# Shaping a nanobody against XisI

The target, XisI protein from Cyanophyceae: MDRVNQYRQILRDFLQDFAADDPEAQLIFDEQRDRYLVMHNGWRNDYRIYGCAMQLDLIESKVWIQHNSTEIVIDRELVQRGIAPQDIVLGFRAPKVRERLAALQKNIGSKP

The starting nanobody (VHH): DVQLVESGGGLVQPGGSLRLSCAASGFTFSRRTMGWFRQAPGKEREFIGSIYRGSGRPFYAVSEKGRFTISRDNSKNTLYLQMNSLRPEDTAVYYCAAIRRRFGRTIYYWGQGTLVTVSS

Computed backbone of the complex, before any changes:
Amino acid sequence: MDRVNQYRQILRDFLQDFAADDPEAQLIFDEQRDRYLVMHNGWRNDYRIYGCAMQLDLIESKVWIQHNSTEIVIDRELVQRGIAPQDIVLGFRAPKVRERLAALQKNIGSKP
Amino acid sequence: DVQLVESGGGLVQPGGSLRLSCAASGFTFSRRTMGWFRQAPGKEREFIGSIYRGSGRPFYAVSEKGRFTISRDNSKNTLYLQMNSLRPEDTAVYYCAAIRRRFGRTIYYWGQGTLVTVSS
């Protein structure tokens, strides 16, 4: 299984694990475009609860964490499941912030 | 009602190993994500790790450095924590937890705890 297909399987397995534990979670996978969502769709008493719980995208062989409204530490989960840390992008952060984080990582890796 | 009974705690020398067990009843064990926590005197309860239902895949806290292994035996309704290379800093009451989520919020059902003391 090549790396991209391995990552797809990791994303599916992770979100399925989460959804099994959260009965109002609905999995929505667009595997043609590599968009993997979990929606909360339900009721707490008389209060409607509806919205995206998690969105993970696979873009150019990298996993983008686009949204997380849960207590799950998604990047830690994905790393422990076999996604390389350098292949994870914090898509919920502004592009300028992501550029600064990338620059800090390169400076650390260039130490003698 | 959910009932969790930890066992296997005790006194152990530094560098030693210990295996904790958690006997579960009152729910369908194989359909529940389970976890281990610990609480040292005067400190807040600390997450050690969890193990998912279906997949059986463990997930460990950032602070764990590979000395602990979580496993489960669904045929025995039992959760395990294998602890190796124990240190005095591992002295704590260890708690088993059953984990449920509602709308992304985590709800814990706790056991009574078992004391682990690591001391010469």
């Amino acid at each position: 299984m090549d790396r991209v297909n391995q990552y797809r399987q990791i994303l599916r397995d992770f979100l399925q694990d989460f959804a099994a534990d959260d009965p109002e979670a609905q999995l929505i996978f667009d595997e043609q475009r590599d968009r993997y969502l979990v929606m909360h769709n339900g009721w707490r008493n008389d209060y409607r609860i509806y919205g995206c719980a998690m969105q993970l995208d696979l873009i150019e062989s990298k996993v983008w964490i686009q949204h997380n409204s849960t207590e799950i530490v998604i990047d830690r989960e994905l790393v422990q499941r076999g996604i390389a840390p350098q292949d994870i992008v914090l898509g919920f952060r502004a592009p300028k912030v992501r550029e600064r984080l990338a620059a800090l990582q390169k400076n650390i890796g260039s130490k003698p | 009602d959910v009932q969790l009974v930890e066992s296997g705690g005790g006194l152990v020398q530094p560098g030693g190993s210990l295996r904790l067990s958690c006997a579960a009843s009152g729910f369908t064990f194989s359909r529940r994500t389970m976890g281990w926590f610990r609480q040292a005197p005067g400190k807040e309860r600390e997450f050690i790790g969890s193990i998912y239902r279906g997949s059986g895949r463990p997930f460990y806290a950032v602070s764990e450095k590979g000395r602990f292994t979580i496993s489960r035996d669904n045929s025995k309704n039992t959760l395990y924590l294998q602890m190796n290379s124990l240190r005095p800093e591992d002295t704590a009451v260890y708690y088993c937890a059953a984990i449920r989520r509602r709308f992304g919020r985590t709800i814990y059902y706790w056991g009574q705890g078992t004391l682990v003391t690591v001391s010469s």

The site on the target combined helices bearing Asp17, Phe18, Arg76 and Glu77, strands bearing His40 and Ile49, and loops with the acidic Asp21, Asp22, Glu24 and Glu71. Of the binder's three recognition loops, CDR1 lay beside target Asp21, CDR2 and the neighbouring framework faced the helices, and the arginine-rich CDR3 reached across the acidic loops to the strands.

Every structure and binding outcome here came from computation, not measurement. Residues are numbered sequentially along each chain, without an antibody numbering scheme.

## CDR3 against the strands and acidic loops

For the F103Y variant, predicted affinity fell relative to the starting design. Binder Phe103 had rested against target Glu24, His40, Gly42 and Ile49, with its backbone hydrogen-bonded to Asp22. Tyrosine adds only a hydroxyl, but the variant could not be placed reliably on the target, so the cause remained unclear.

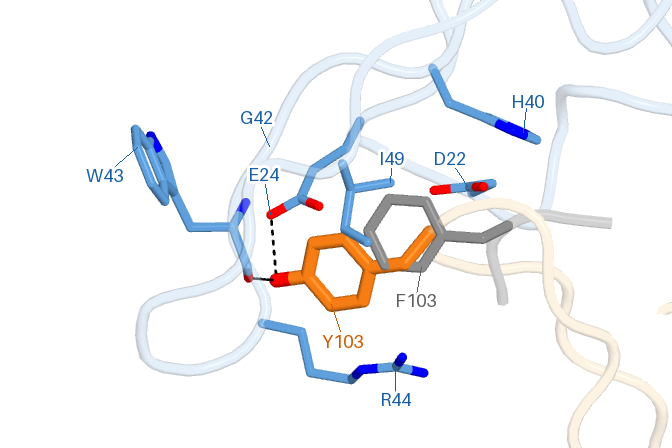
F103Y is shown with the old side chain in gray, the new one in orange and target residues, including Glu24, His40 and Ile49, in blue. Throughout, dashed lines are the polar contacts of just the one model drawn; a bond that most other predictions lack is treated as absent in the text.

With R101Y, the modelled interaction was undermined. Binder Arg101 had formed a salt bridge with target Asp21 and lain against Phe18, Asp22 and Ile72. No dependable binding position emerged for the variant. Arginine's long, positively tipped chain probably suited this mixed greasy and acidic surface better than a neutral ring.

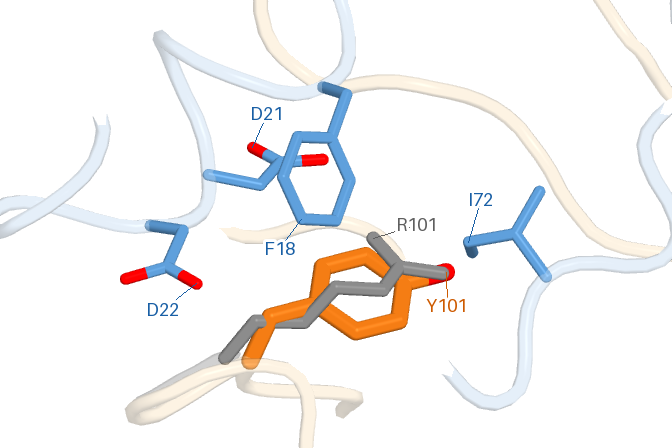
R101Y is shown with target Phe18, Asp21, Asp22 and Ile72.

## CDR2 against the helices

As a variant of the starting design, F59K was predicted to be a weaker binder. Binder Phe59 had covered target Arg76, Glu77 and Gln80. The lysine's position was uncertain, but it would offer no flat packing face and might bring positive charge near target Arg76.

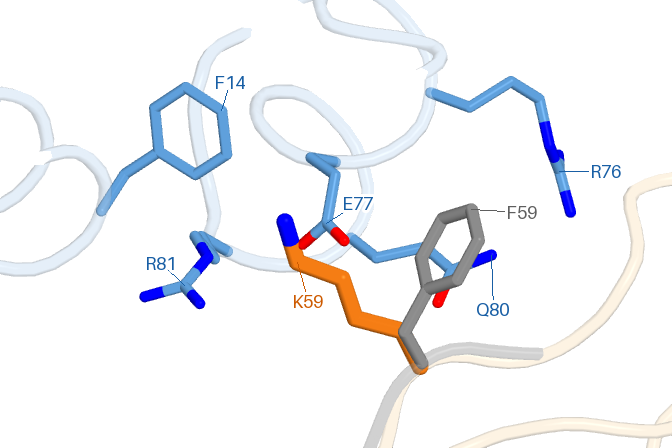
F59K is laid onto the earlier pose beside target Arg76, Glu77 and Gln80.

Consider R53P, which raised predicted affinity over the starting design. Binder Arg53 had pressed against target Ala20 and hydrogen-bonded to its backbone, whereas proline only grazed it. Binder Arg32 gained a salt bridge to target Asp21, while hydrogen bonds from binder Thr33 and Arg101 to Asp21, and from binder Ala61 to target Arg76, disappeared. Proline restricts the backbone, so the benefit may have come from loop shape. R53P was carried forward.

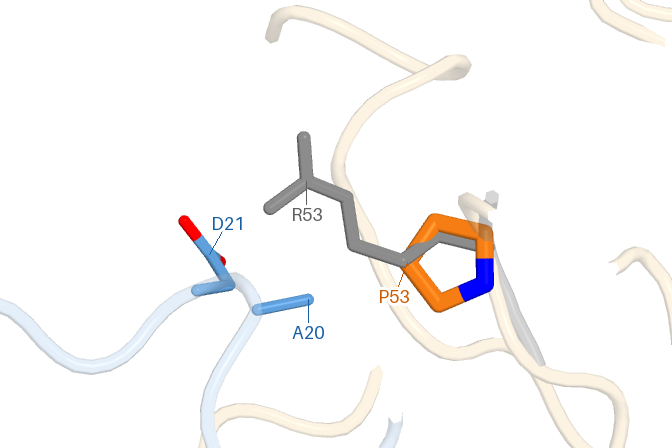
R53P is shown with target Ala20 and Asp21.

## CDR2 and the tip of CDR3

The variant combining F59Y and R102T was expected to be far less able to bind than the best design so far. Binder Phe59 had lain along the target helix at Arg76, and binder Arg102 had paired with target Glu24. Threonine cannot form that salt bridge, but with both mutations present and no trustworthy complex, neither could be singled out.

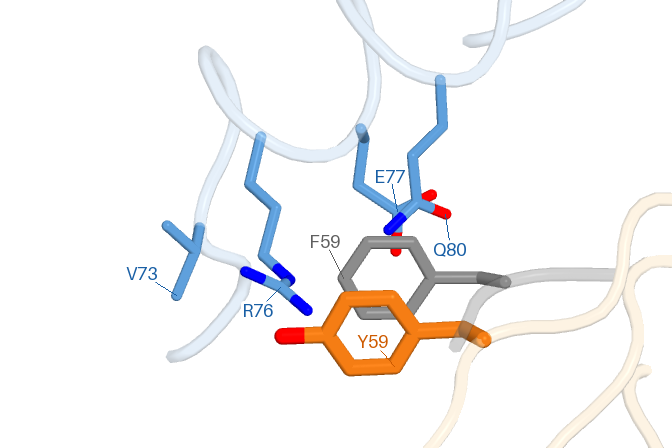
F59Y is shown with target Val73, Arg76, Glu77 and Gln80.

For the variant with R102G and F103Y, predicted affinity stayed about level. Binder Gly102 gave up the salt bridge to target Glu24 and made only glancing contacts. Binder Tyr103 lost a backbone hydrogen bond to target Arg44, but kept His40 and Ile49 and extended to Gly51, Cys52, Ala53 and Ser69. Broader packing may have offset the losses. Neither mutation was kept.

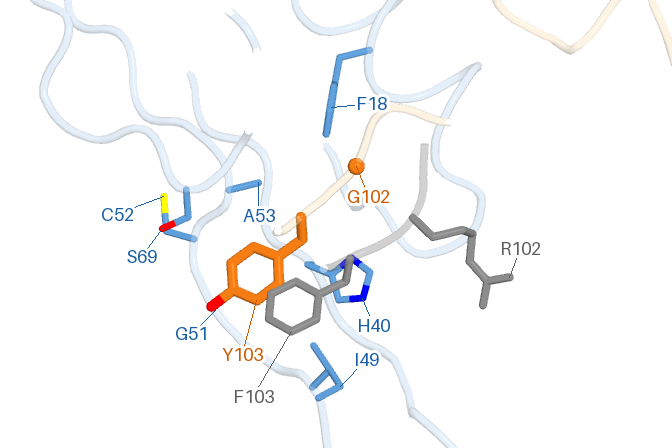
R102G and F103Y are shown with target residues including Phe18, His40, Ile49 and Ser69.

With G54F, the modelled interaction was severely undermined. Binder Gly54 had made no lasting contact with the target, and the variant found no reliable position, so the contacts did not explain the loss.

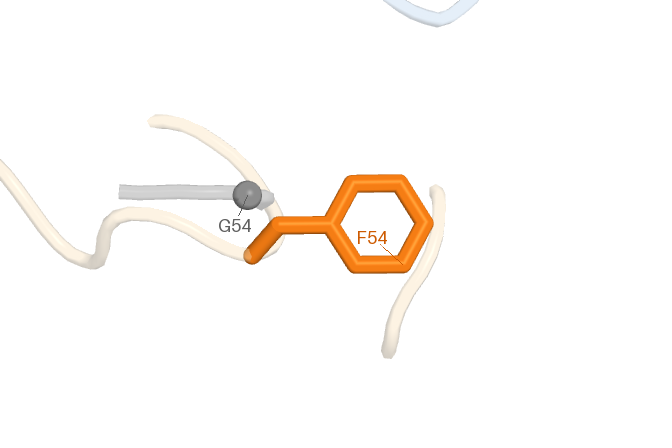
G54F is laid onto the earlier pose, with no target residue close enough to be drawn.

As a variant of the best design so far, G104L was predicted to be a stronger binder. Binder Gly104 had by then no consistent target contact, while Leu104 formed a backbone-to-backbone hydrogen bond with target Ser69. Binder Arg101 also gained a salt bridge to target Glu77, and binder Arg102 and Phe103 gained packing against target Asp21 and Tyr50, respectively. Replacing a flexible glycine may have settled CDR3 into a more useful shape. G104L was kept alongside R53P.

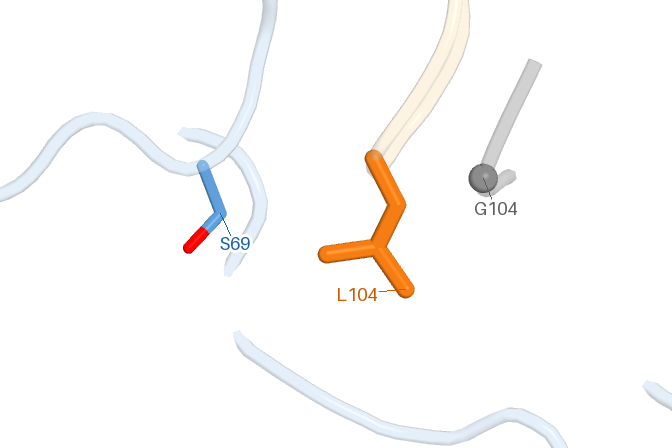
G104L is shown with target Ser69.

Consider R102G alone, which sharply lowered predicted affinity relative to this new best design. Binder Arg102 had now been forming salt bridges with target Asp21 and Asp22, and glycine merely brushed Asp22 and His40. Binder Arg101 also lost its bridge to target Glu77, and binder Phe103 left target Gly51 and Cys52. The earlier tolerance of R102G may have depended on the accompanying F103Y or on the loop's arrangement before G104L.

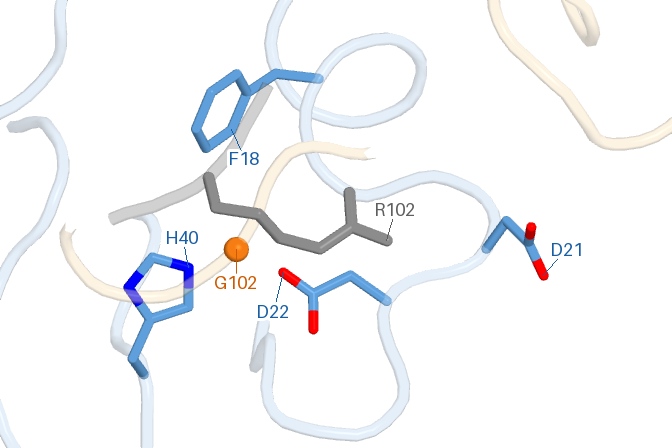
R102G is shown with target Phe18, Asp21, Asp22 and His40.

## Around the target helix at Asp17

The variant combining R31K and S55G was expected to be much less able to bind. Binder residue 31 exchanged faint contacts with target Ala20 and Asp21 for faint contact with Asp17, while binder Gly55 lost the serine's hydrogen bonds to Asp17. The binder shifted, gaining CDR3 contacts with target Ala20 and Glu71, but its Tyr52 lost packing on target Asp17 and a hydrogen bond to Glu77. Losing the serine was a plausible cause, though it was not isolated.

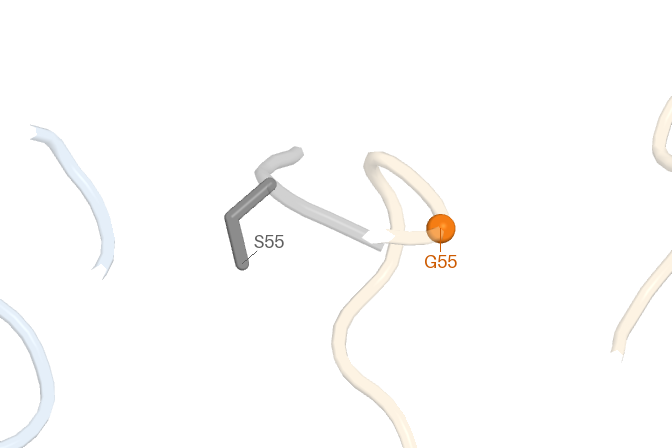
S55G is shown with the old binder laid onto the new pose and no target residue close enough to be drawn.

For the variant with G54F and Y108K, predicted affinity rose above the best design so far. Where binder Gly54 had only skimmed target Asp17, Phe54 lay across Asp13, Gln16 and Asp17 and hydrogen-bonded to Asp17 through its backbone. Binder residue 108 had no persistent contact before or after. Binder Arg101 moved its salt bridge from target Glu77 to Glu71, and binder Arg32 gained packing on target Asp21 as binder Arg102 lost its packing and salt bridge there.

Since G54F alone had fared badly, the ring may have needed G104L, Y108K or both. G54F and Y108K were carried forward together.

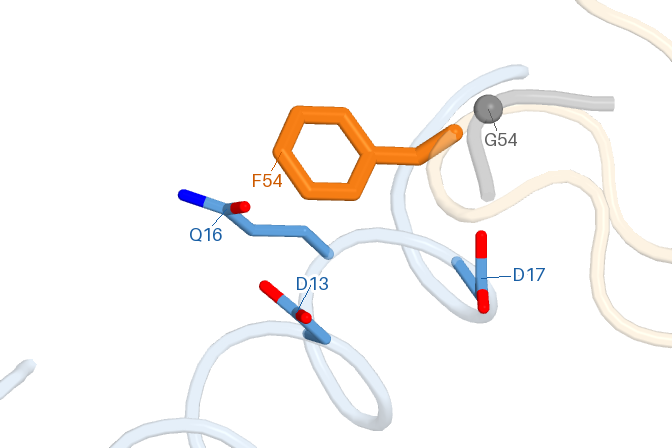
G54F is shown with target Asp13, Gln16 and Asp17.

## The target surface from Glu71 to Gln80

With R101K and R105W together, the modelled interaction was greatly undermined. Binder Arg101 had rested on target Phe18 and Ile72 while pairing with Glu71, and binder Arg105 had sat near the like charge of target Arg44. Lysine retains the charge but lacks arginine's reach and flat head, while tryptophan trades repulsion for bulk. The complex was too uncertain to show which mattered.

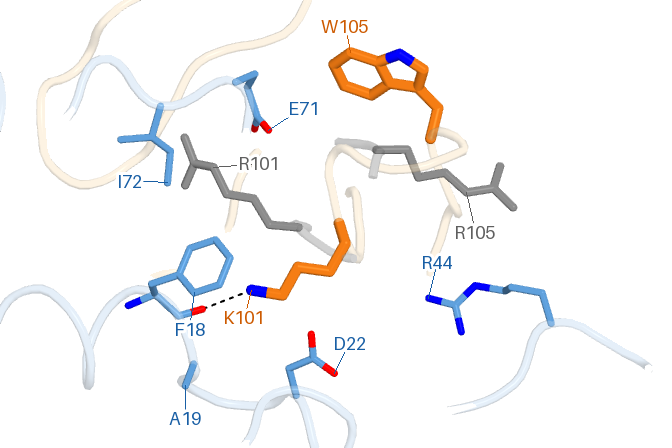
R101K and R105W are shown with target residues including Phe18, Arg44, Glu71 and Ile72.

As a variant of the best design so far, F59V was predicted to be a much weaker binder. Binder Phe59 had spanned target Arg76, Glu77 and Gln80, but valine reached only Glu77. Binder Tyr60 lost its backbone hydrogen bond to target Arg76, and binder Arg102 lost contacts with target Asp21 and Asp22, although binder Phe103 gained packing on target Arg44. Hydrophobicity alone was apparently insufficient without the ring's breadth.

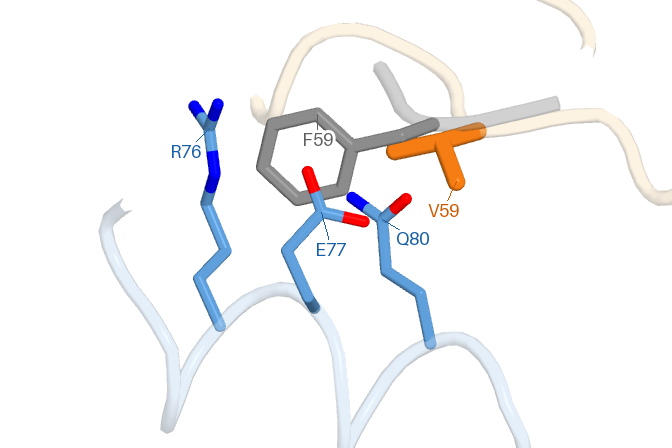
F59V is shown with target Arg76, Glu77 and Gln80.

Consider R101Y again, which this time lowered predicted affinity steeply and left no dependable complex. Binder Arg101 had changed its salt-bridge partner from target Asp21 to Glu71 since the start, yet still lay on Phe18 and Ile72. Both results suggested that this position needed packing and positive charge together.

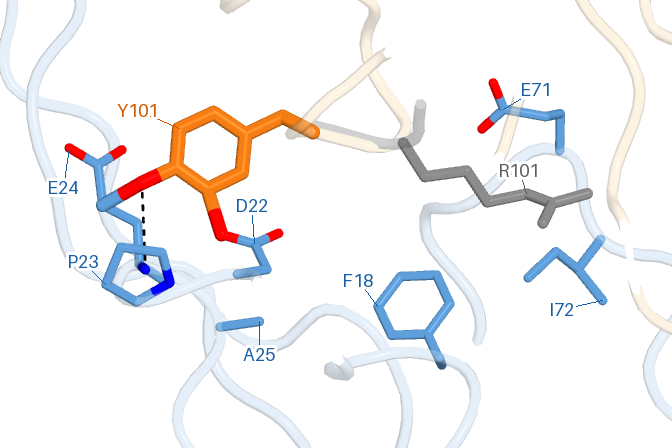
R101Y is shown with target residues including Phe18, Asp22, Glu71 and Ile72.

## CDR1 and CDR2 beside target Asp17 and Ala20

The S55Y variant was expected to be far less able to bind. Binder Ser55 had hydrogen-bonded to target Asp17 through both backbone and side chain. The variant could not be placed with confidence, but tyrosine's hydroxyl sits much farther from the backbone and probably could not reproduce that compact arrangement.

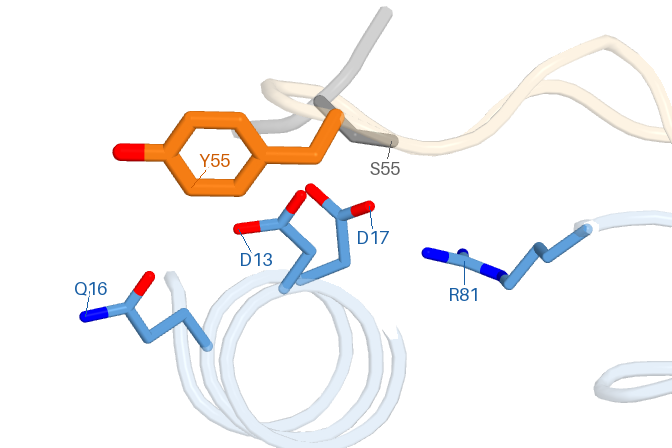
S55Y is shown with target Asp13, Gln16, Asp17 and Arg81.

For the R31Y variant, predicted affinity fell sharply, and the binding position was unresolved. Binder Arg31 had hydrogen-bonded to the backbone of target Ala20. Losing that bond, or a positive charge beside an acidic loop, may have been responsible.

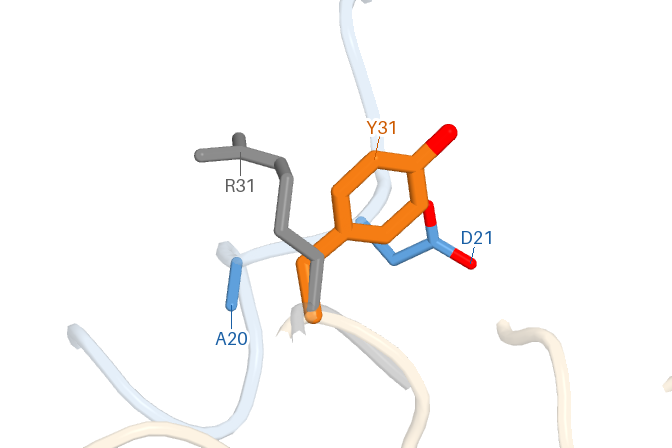
R31Y is laid onto the earlier pose beside target Ala20 and Asp21.

With Y52I, the modelled interaction was badly undermined. Binder Tyr52 had lain against target Asp17 and Glu77 and hydrogen-bonded to the latter. No reliable complex emerged, but isoleucine, lacking both ring and hydroxyl, presumably could not span the helices in the same way.

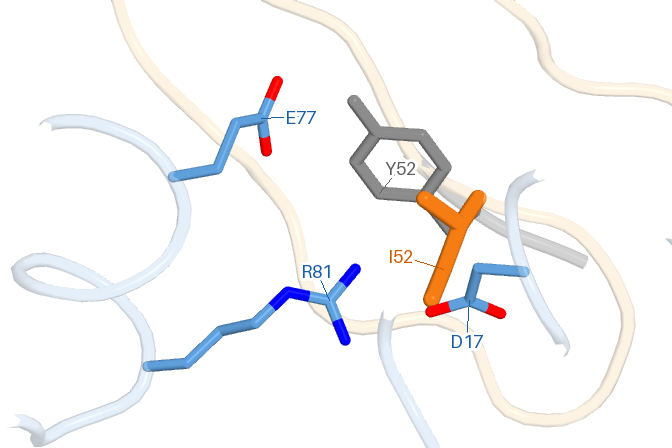
Y52I is laid onto the earlier pose beside target Asp17, Glu77 and Arg81.

As a variant of the best design so far, F54P was predicted to be a far weaker binder, with an uncertain placement. Binder Phe54 had covered target Asp13, Gln16 and Asp17. Proline offers less surface and constrains the backbone, which may also have disrupted the hydrogen bond to target Asp17.

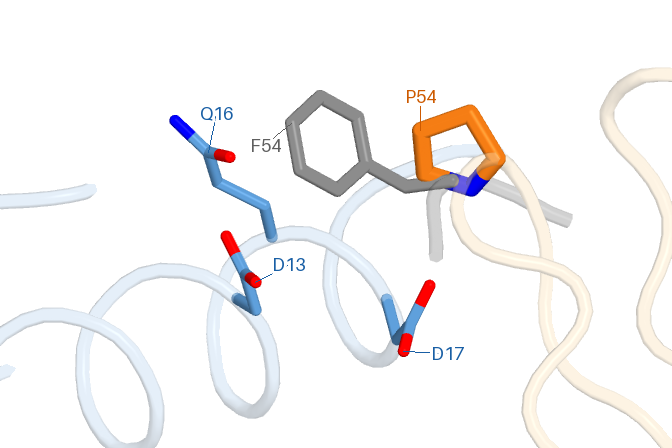
F54P is laid onto the earlier pose beside target Asp13, Gln16 and Asp17.

## The whole interface

The best design overall carried R53P, G54F, G104L and Y108K. It was predicted to bind far better than the start, with a confidently modelled interface.

Its sequence: DVQLVESGGGLVQPGGSLRLSCAASGFTFSRRTMGWFRQAPGKEREFIGSIYPFSGRPFYAVSEKGRFTISRDNSKNTLYLQMNSLRPEDTAVYYCAAIRRRFLRTIKYWGQGTLVTVSS

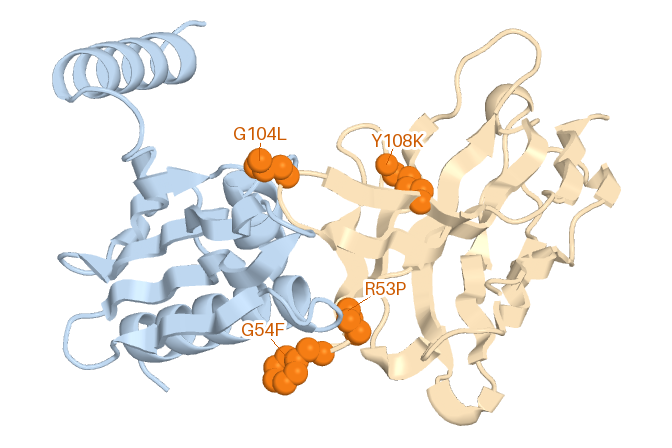
The final complex is shown with the target in pale blue, the binder in pale orange and the side chains that differ from the start as orange spheres.

Against the target's helices, the predictions favored aromatic rings at binder positions 52 and 59, a small hydrogen-bonding serine at 55 and, in the later background, phenylalanine at 54. Near the acidic loops they favored arginine at binder positions 31, 101 and 102, while binder Arg32 paired with target Asp21 and binder Phe103 covered target His40 and Ile49. Binder Pro53 and Leu104 seemed to help through loop shape, and the contribution of binder Lys108 was never isolated.

The predictions argued against replacing the CDR2 rings with nonaromatic side chains, putting a bulky residue at binder position 55, or stripping positive charge from beside the acidic loops. Preferences at binder positions 54, 102 and 103 appeared to depend on the other mutations present.